Biochemist: A loop histidine sits beside a hydrophobic patch on our target, a DUF1330 domain-containing protein from Pseudomonadota.

The target sequence is: MNNPALFVAEFEISDAEGMTPYLTQIGATLEPFGGRLVSLDHNVVSLEGDTVKGGMAVIAFDDMEKAQAWYHSAAYQAIIPIRQKAARTRAYIIDGLAQ

The starting minibinder, of 85 residues, is: MSESEKKIALSKKLINEAKERTLKKAKEDPESKSPKEWLEVFYYEIFKLILQNGVSGYSKDELKAFYEEFAKKAKELKEEIKKLQ

Backbone model:
Amino acid sequence: MNNPALFVAEFEISDAEGMTPYLTQIGATLEPFGGRLVSLDHNVVSLEGDTVKGGMAVIAFDDMEKAQAWYHSAAYQAIIPIRQKAARTRAYIIDGLAQ
Amino acid sequence: MSESEKKIALSKKLINEAKERTLKKAKEDPESKSPKEWLEVFYYEIFKLILQNGVSGYSKDELKAFYEEFAKKAKELKEEIKKLQ
């Protein structure tokens, strides 16, 4: 199976200046794993259930193995503390559908 | 122009574009968000533009230049939002 995988993150930035090193470094962490931005939205329309606070990001990878390898990579793991200090986050990886 | 100078120039262009996109949205519906919330919109726009344009791997000096431009444009945005509200 070569279904794409989607990294999905909900994040509410509380310290924009502190978030800057994450913002400027994450692209380099994604490149070796083929991660590509699908969406980054700050005007999420909440329809049912708990309201999404802040914004959401969706990053696609060619498969689940690539997405998980990226998340656990030394390069990405090194910048996670920056994000966690500067934003409240909830993140997960889901299977996508072939386009 | 050096690769570092090109990255800094592109980053400044993208930060300014993010400011203009945010301001356009604010002009369309100025009362929909607080000044703090509009600044958050600005941060999301920068994040999107940086990733979409593949800009990464900032050195320490490049980060300093990025932050300085970010702070400048954030101040300008806050002043312009204040005028709308």

How do they meet?

Structural biologist: The binder's second helix lies across target His42, Phe11, Ile13, Leu23 and Leu40, while its third helix covers target Thr24. Every structure here is computed, and every binding outcome is inferred from those models without measurement. Each step edits the template, meaning the best design so far.

Biochemist: Binder loop residue Ser56 touches target Gly27 and Ala28. Briefly, what is the expected effect of S56K?

Structural biologist: Essentially none is expected. The lysine keeps those contacts and forms a salt bridge with target Glu31, perhaps too exposed to add much. The template stays.

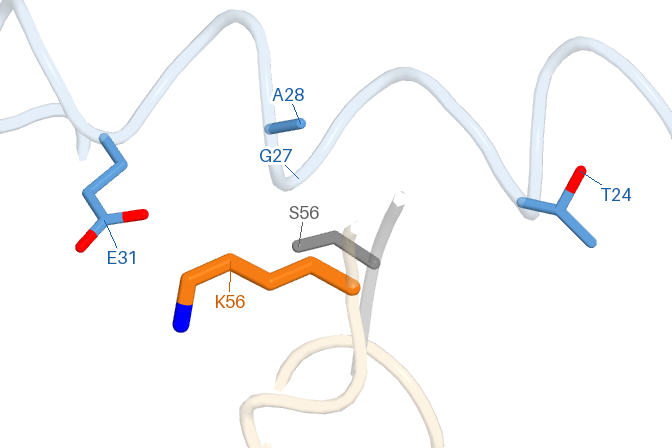
S56K near target Gly27, Ala28 and Glu31, with the old side chain gray, the new one orange and target residues blue. The close-ups each come from a single predicted structure, whose polar contacts are dashed; the description keeps to bonds found in a majority of the models.

Biochemist: Phe47, on the binder's second helix, contacts target Phe11, Tyr22, Leu23, Ile26 and Leu40. F47Y would impair recognition: true?

Structural biologist: Not true; predicted recognition holds steady. Tyrosine keeps all those partners except Ile26, so the hydroxyl seems tolerated.

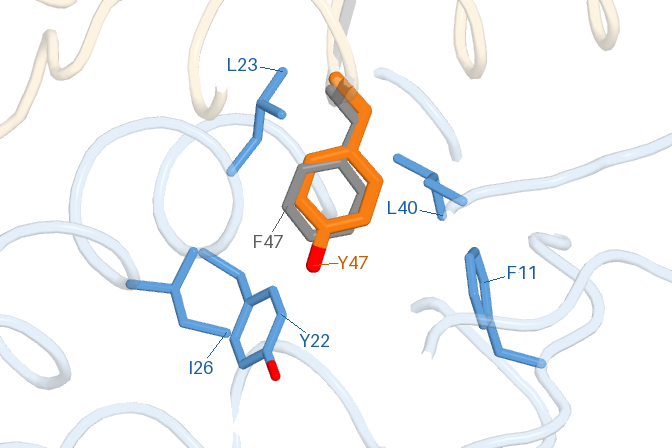
F47Y among target Phe11, Tyr22, Leu23, Ile26 and Leu40.

Biochemist: What's the verdict on F47V, in that same pocket?

Structural biologist: Unfavorable: weaker predicted binding, with no reliable placement of the binder. Valine may be too short for the pocket.

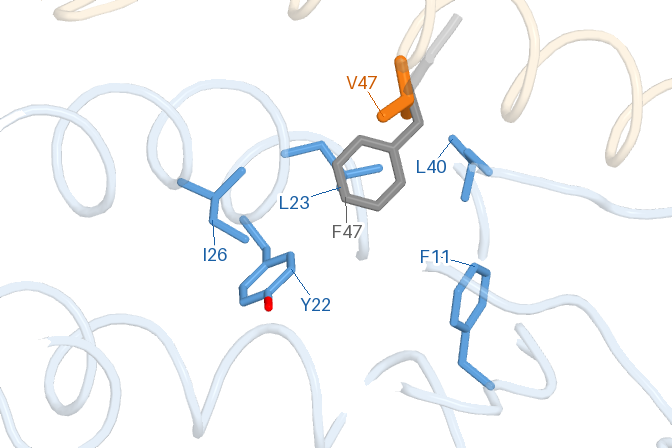
F47V with target Phe11, Leu23 and Leu40.

Biochemist: Would the F47I variant be expected to bind less well than the template?

Structural biologist: No, comparable binding is expected. Isoleucine still reaches target Leu23 and Leu40, suggesting that enough hydrophobic bulk can replace the ring. The template keeps Phe47.

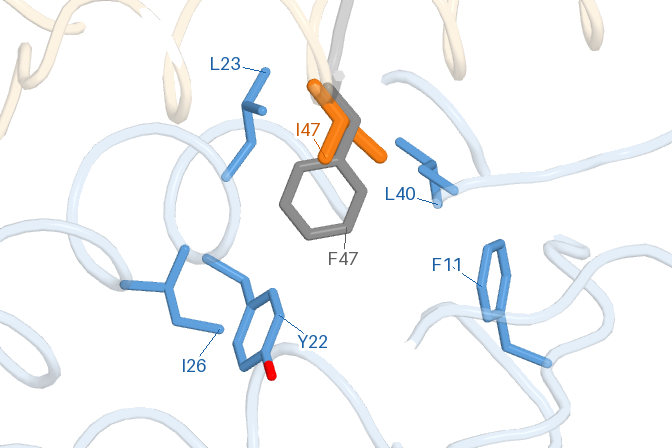
F47I with target Phe11, Leu23 and Leu40.

Biochemist: Binder Glu40, on the same helix, grazes target Ile13. Does E40D/F47L enhance predicted binding?

Structural biologist: Yes, predicted binding improves greatly, and this becomes the template. Asp40 settles against target Ile13, and Leu47 against target Phe11, Leu23 and Leu40. Binder Leu39 now meets target Ala16, and binder Tyr43 hydrogen-bonds to the target's Leu23 backbone. The helix may seat more closely, though neither edit can be credited alone.

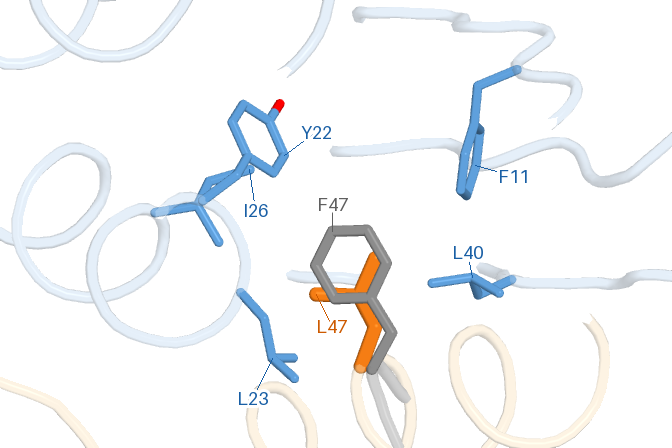
F47L with target Phe11, Leu23 and Leu40.

Biochemist: Tyr67, on the binder's third helix, rests against target Thr20 and Pro21. What effect is expected from Y67A?

Structural biologist: It is expected to diminish binding, so Tyr67 stays. Alanine makes no lasting contact, and binder Tyr43 loses its hydrogen bonds to the target backbone at Met19 and Leu23. The Tyr67 ring may help position Tyr43.

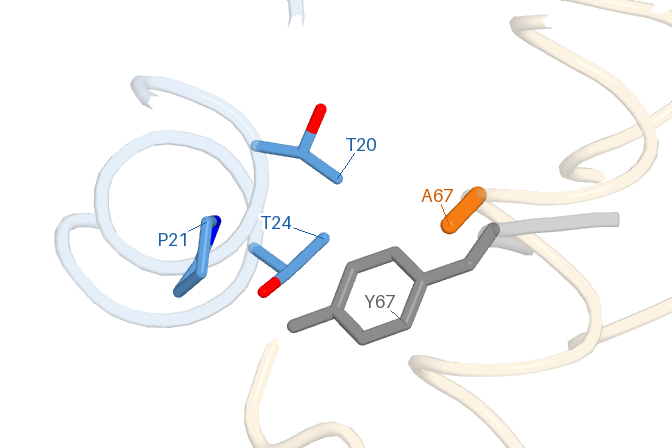
Y67A beside target Thr20, Pro21 and Thr24.

Biochemist: Binder Lys36, in the second helix, hydrogen-bonds to the target backbone at Ile13 and Ser14. Phe66, in the third, touches target Leu23 and Thr24. Is it true that K36L/F66Y would impair recognition?

Structural biologist: True, severe impairment is predicted, and no convincing complex emerges. Leucine's side chain cannot make those bonds, and the added hydroxyl may fit poorly, but either edit could be responsible.

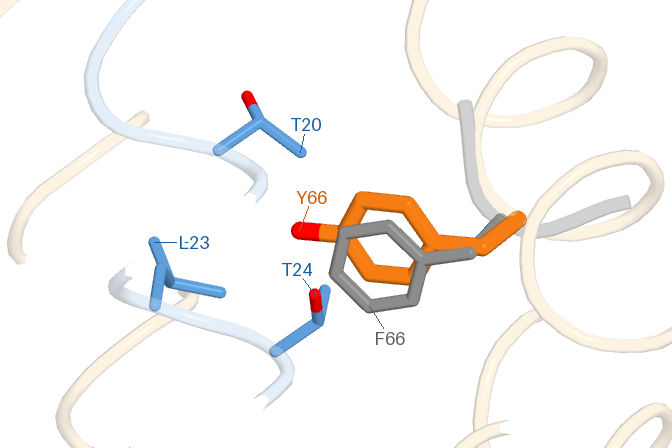
F66Y beside target Thr20, Leu23 and Thr24.

Biochemist: Lys48, on the binder's second helix, leans on target Leu40. Your verdict on K48E?

Structural biologist: Very unfavorable: much weaker predicted binding, without a dependable binding mode. A negative charge may be unwelcome near target Asp41.

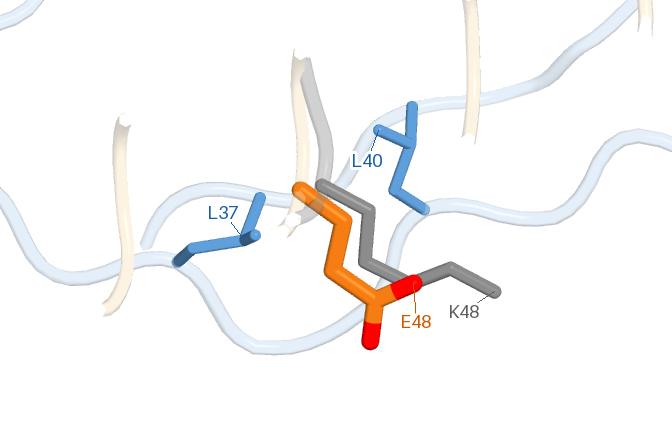
K48E near target Leu37 and Leu40.

Biochemist: Binder Tyr44, on that helix, contacts target Phe11, Ile13, Leu40, His42, Gly54 and Gly55, hydrogen-bonding to the backbone at Phe11, Ile13 and Gly55. Would the Y44K variant be expected to bind less well than the template?

Structural biologist: Yes, its predicted binding is far weaker, and the binder's position becomes uncertain. Flexible, charged lysine probably cannot replace a ring that both fills space and positions a hydroxyl.

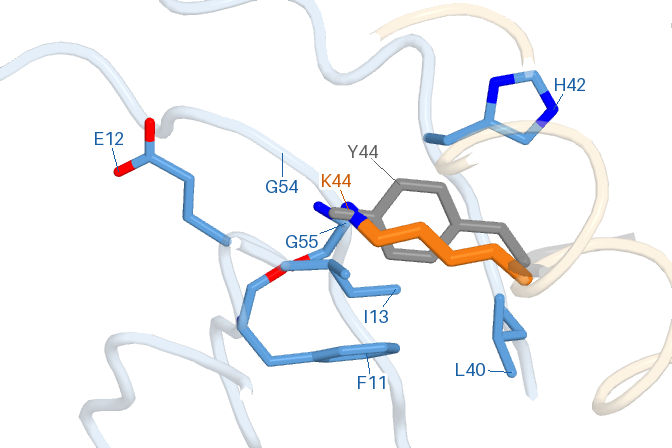
Y44K, laid onto the earlier design's pose, with target Phe11, Ile13, His42 and Gly55.

Biochemist: Binder loop residue Tyr58 touches target Thr24, and third-helix Lys78 brushes target Glu17. Does Y58L/K78R enhance modelled binding?

Structural biologist: No, predicted binding falls sharply. Leu58 still touches target Thr24, Arg78 finds no stable partner, and binder Leu39 leaves target Ala16. These changes don't explain so large a drop, or which edit causes it.

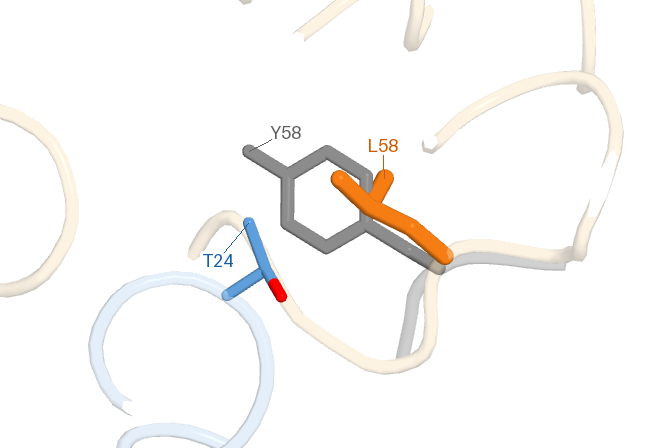
Y58L beside target Thr24.

Biochemist: In the template's second helix, Leu39 meets target Ala16 and Tyr44 has its backbone bonds. What should we expect from L39V/Y44L?

Structural biologist: Diminished binding is expected, so the template stands. Val39 scarcely reaches target Ala16. Leu44 contacts target Phe11, Leu40, Asp41 and His42 but lacks the hydrogen bonds. Either loss could contribute.

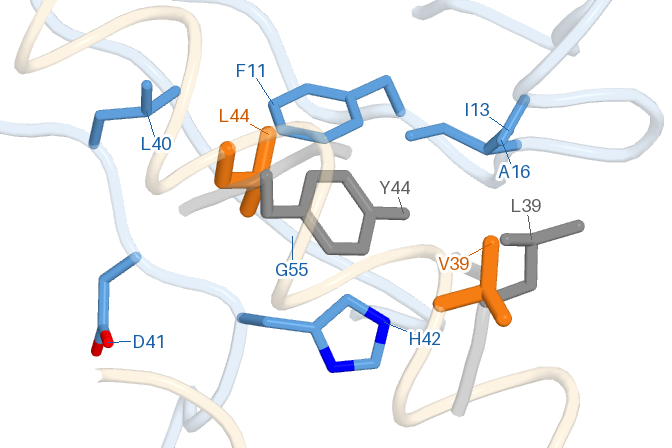
L39V/Y44L with target Phe11, Ala16, Leu40 and His42.

Biochemist: Leu63, on the binder's third helix, lies against target Thr24. L63Q would impair recognition: true?

Structural biologist: Not true; recognition is predicted to improve, and the edit joins the template. Glutamine still touches target Thr24, while binder Tyr43 loses its bond to target Leu23. A polar side chain may suit this edge, but the contacts don't explain the gain.

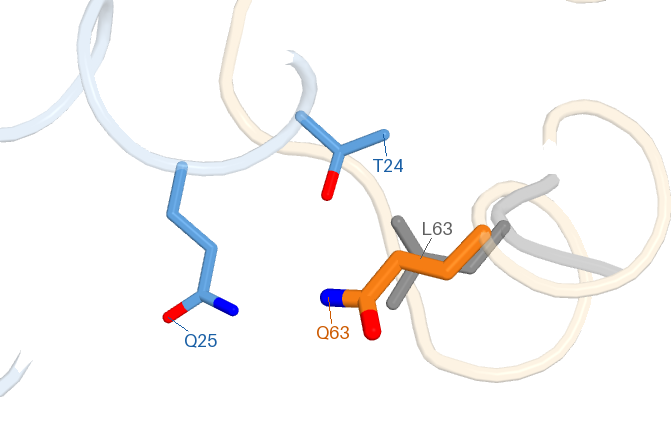
L63Q near target Thr24 and Gln25.

Biochemist: Back to binder Lys48, against target Leu40. What's the verdict on K48D?

Structural biologist: Unfavorable: far weaker modelled binding. Aspartate only skims target Leu37 and Leu40, and binder Tyr44 loses its bond to target Ile13. Both acids fare badly here, which suggests a charge problem, perhaps compounded by shorter reach.

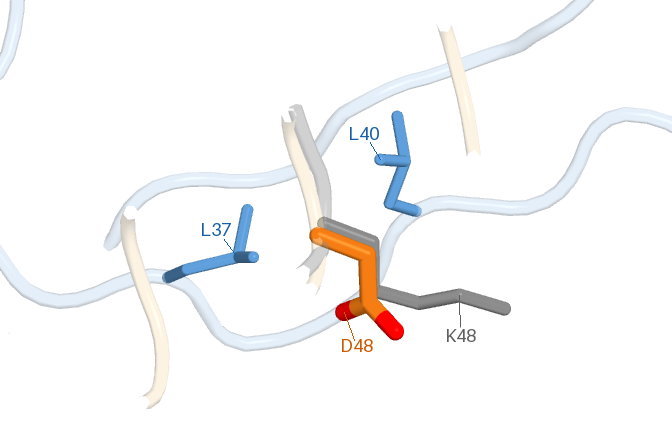
K48D near target Leu37 and Leu40.

Biochemist: Tyr43, on the binder's second helix, contacts target Ile13, Ala16, Met19 and Leu23, and bonds to the Met19 backbone. Would poorer binding be expected with Y43V?

Structural biologist: No, better binding is expected, and the edit is carried forward. Valine keeps the same neighbors without the hydrogen bond, and binder Lys48 gains one to the target's Leu40 backbone. A compact hydrophobic group probably fits more easily.

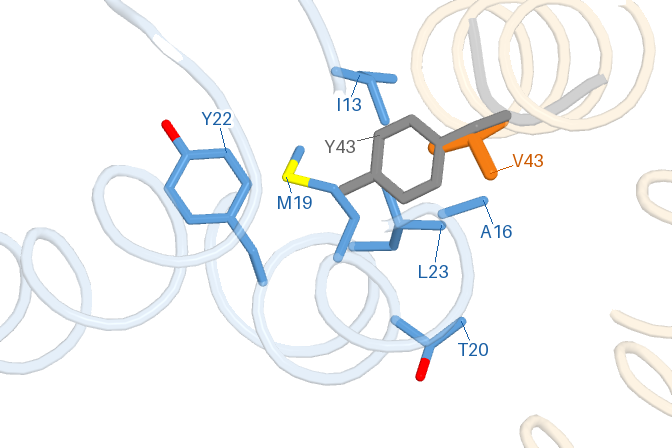
Y43V among target Ile13, Ala16, Met19 and Leu23.

Biochemist: Binder Gln63 touches target Thr24. Does Q63M enhance computed binding?

Structural biologist: No, predicted binding is about the same, so Gln63 stays. Methionine reaches target Thr24 and Gln25. Since it matches glutamine, a flexible, unbranched shape may matter more than polarity.

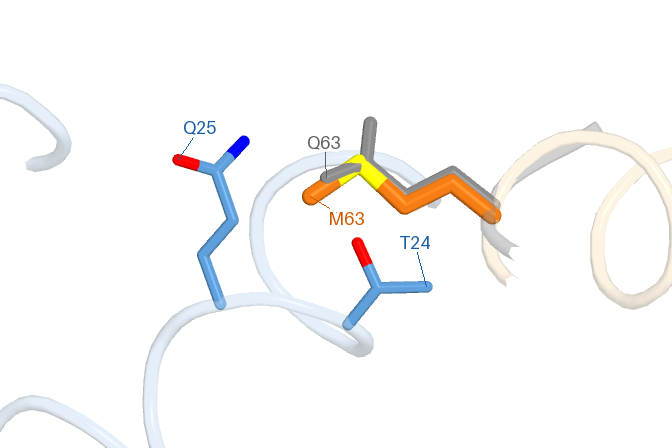
Q63M near target Thr24 and Gln25.

Biochemist: Ile46, on the binder's second helix, meets target Leu23. In short, what should I46L do?

Structural biologist: No real effect is expected, and Ile46 stays. Leucine keeps the contact, and binder Ile50 joins it on target Leu23. Either isomer seems to fit.

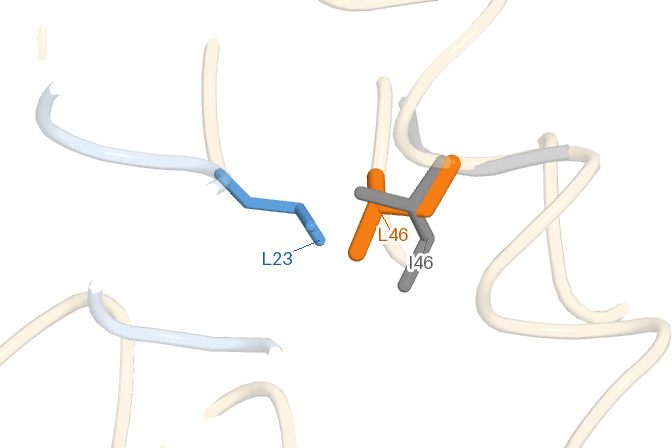
I46L beside target Leu23.

Biochemist: Binder Tyr67 still rests on target Thr20 and Pro21. On this template, Y67A would impair recognition: true?

Structural biologist: Not true; computed recognition stays steady, and the template is unchanged. Alanine hardly reaches target Thr20, but binder Phe66 now touches it, and binder Phe70 meets target Ala16. They may compensate, or the ring may matter less without binder Tyr43 to support, although position 63 also differs now.

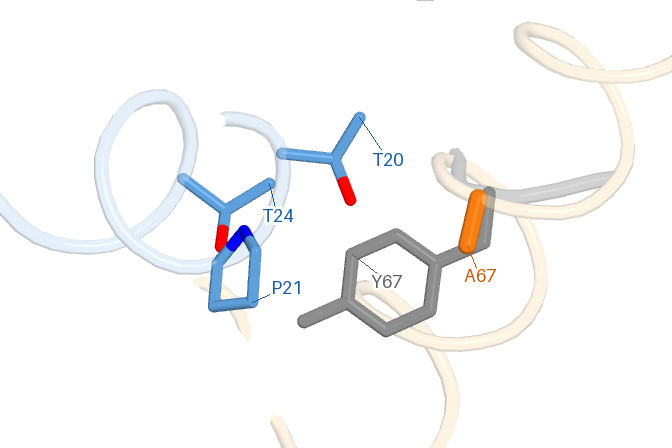
Y67A with target Thr20, Pro21 and Thr24.

Biochemist: Which design ranks best overall?

Structural biologist: The one carrying E40D/Y43V/F47L/L63Q, predicted to bind far better than the start, with a confidently modelled interface: MSESEKKIALSKKLINEAKERTLKKAKEDPESKSPKEWLDVFVYEILKLILQNGVSGYSKDEQKAFYEEFAKKAKELKEEIKKLQ

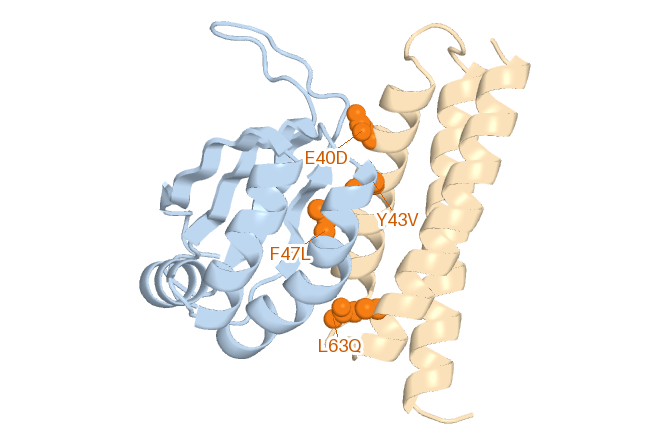
The final complex, with the target pale blue, the binder pale orange and side chains that differ from the start as orange spheres.

Biochemist: So what does this target want from a binder?

Structural biologist: The predictions favor an interface built on the binder's second helix. Tyr44 lies against target His42 and bonds to the nearby backbone, while Lys48 reaches target Leu40. Compact Val43 and a sufficiently large hydrophobic residue at 47, best as leucine paired with Asp40, cover the patch around target Leu23.

Binder position 63 favors glutamine or methionine, positions 46 and 56 tolerate the edits tried, and the need for Tyr67 depends on context. The predictions argue against acids at 48, valine at 47 and replacing Tyr44. They also disfavor K36L/F66Y and Y58L/K78R, though those edits are only assessed as pairs.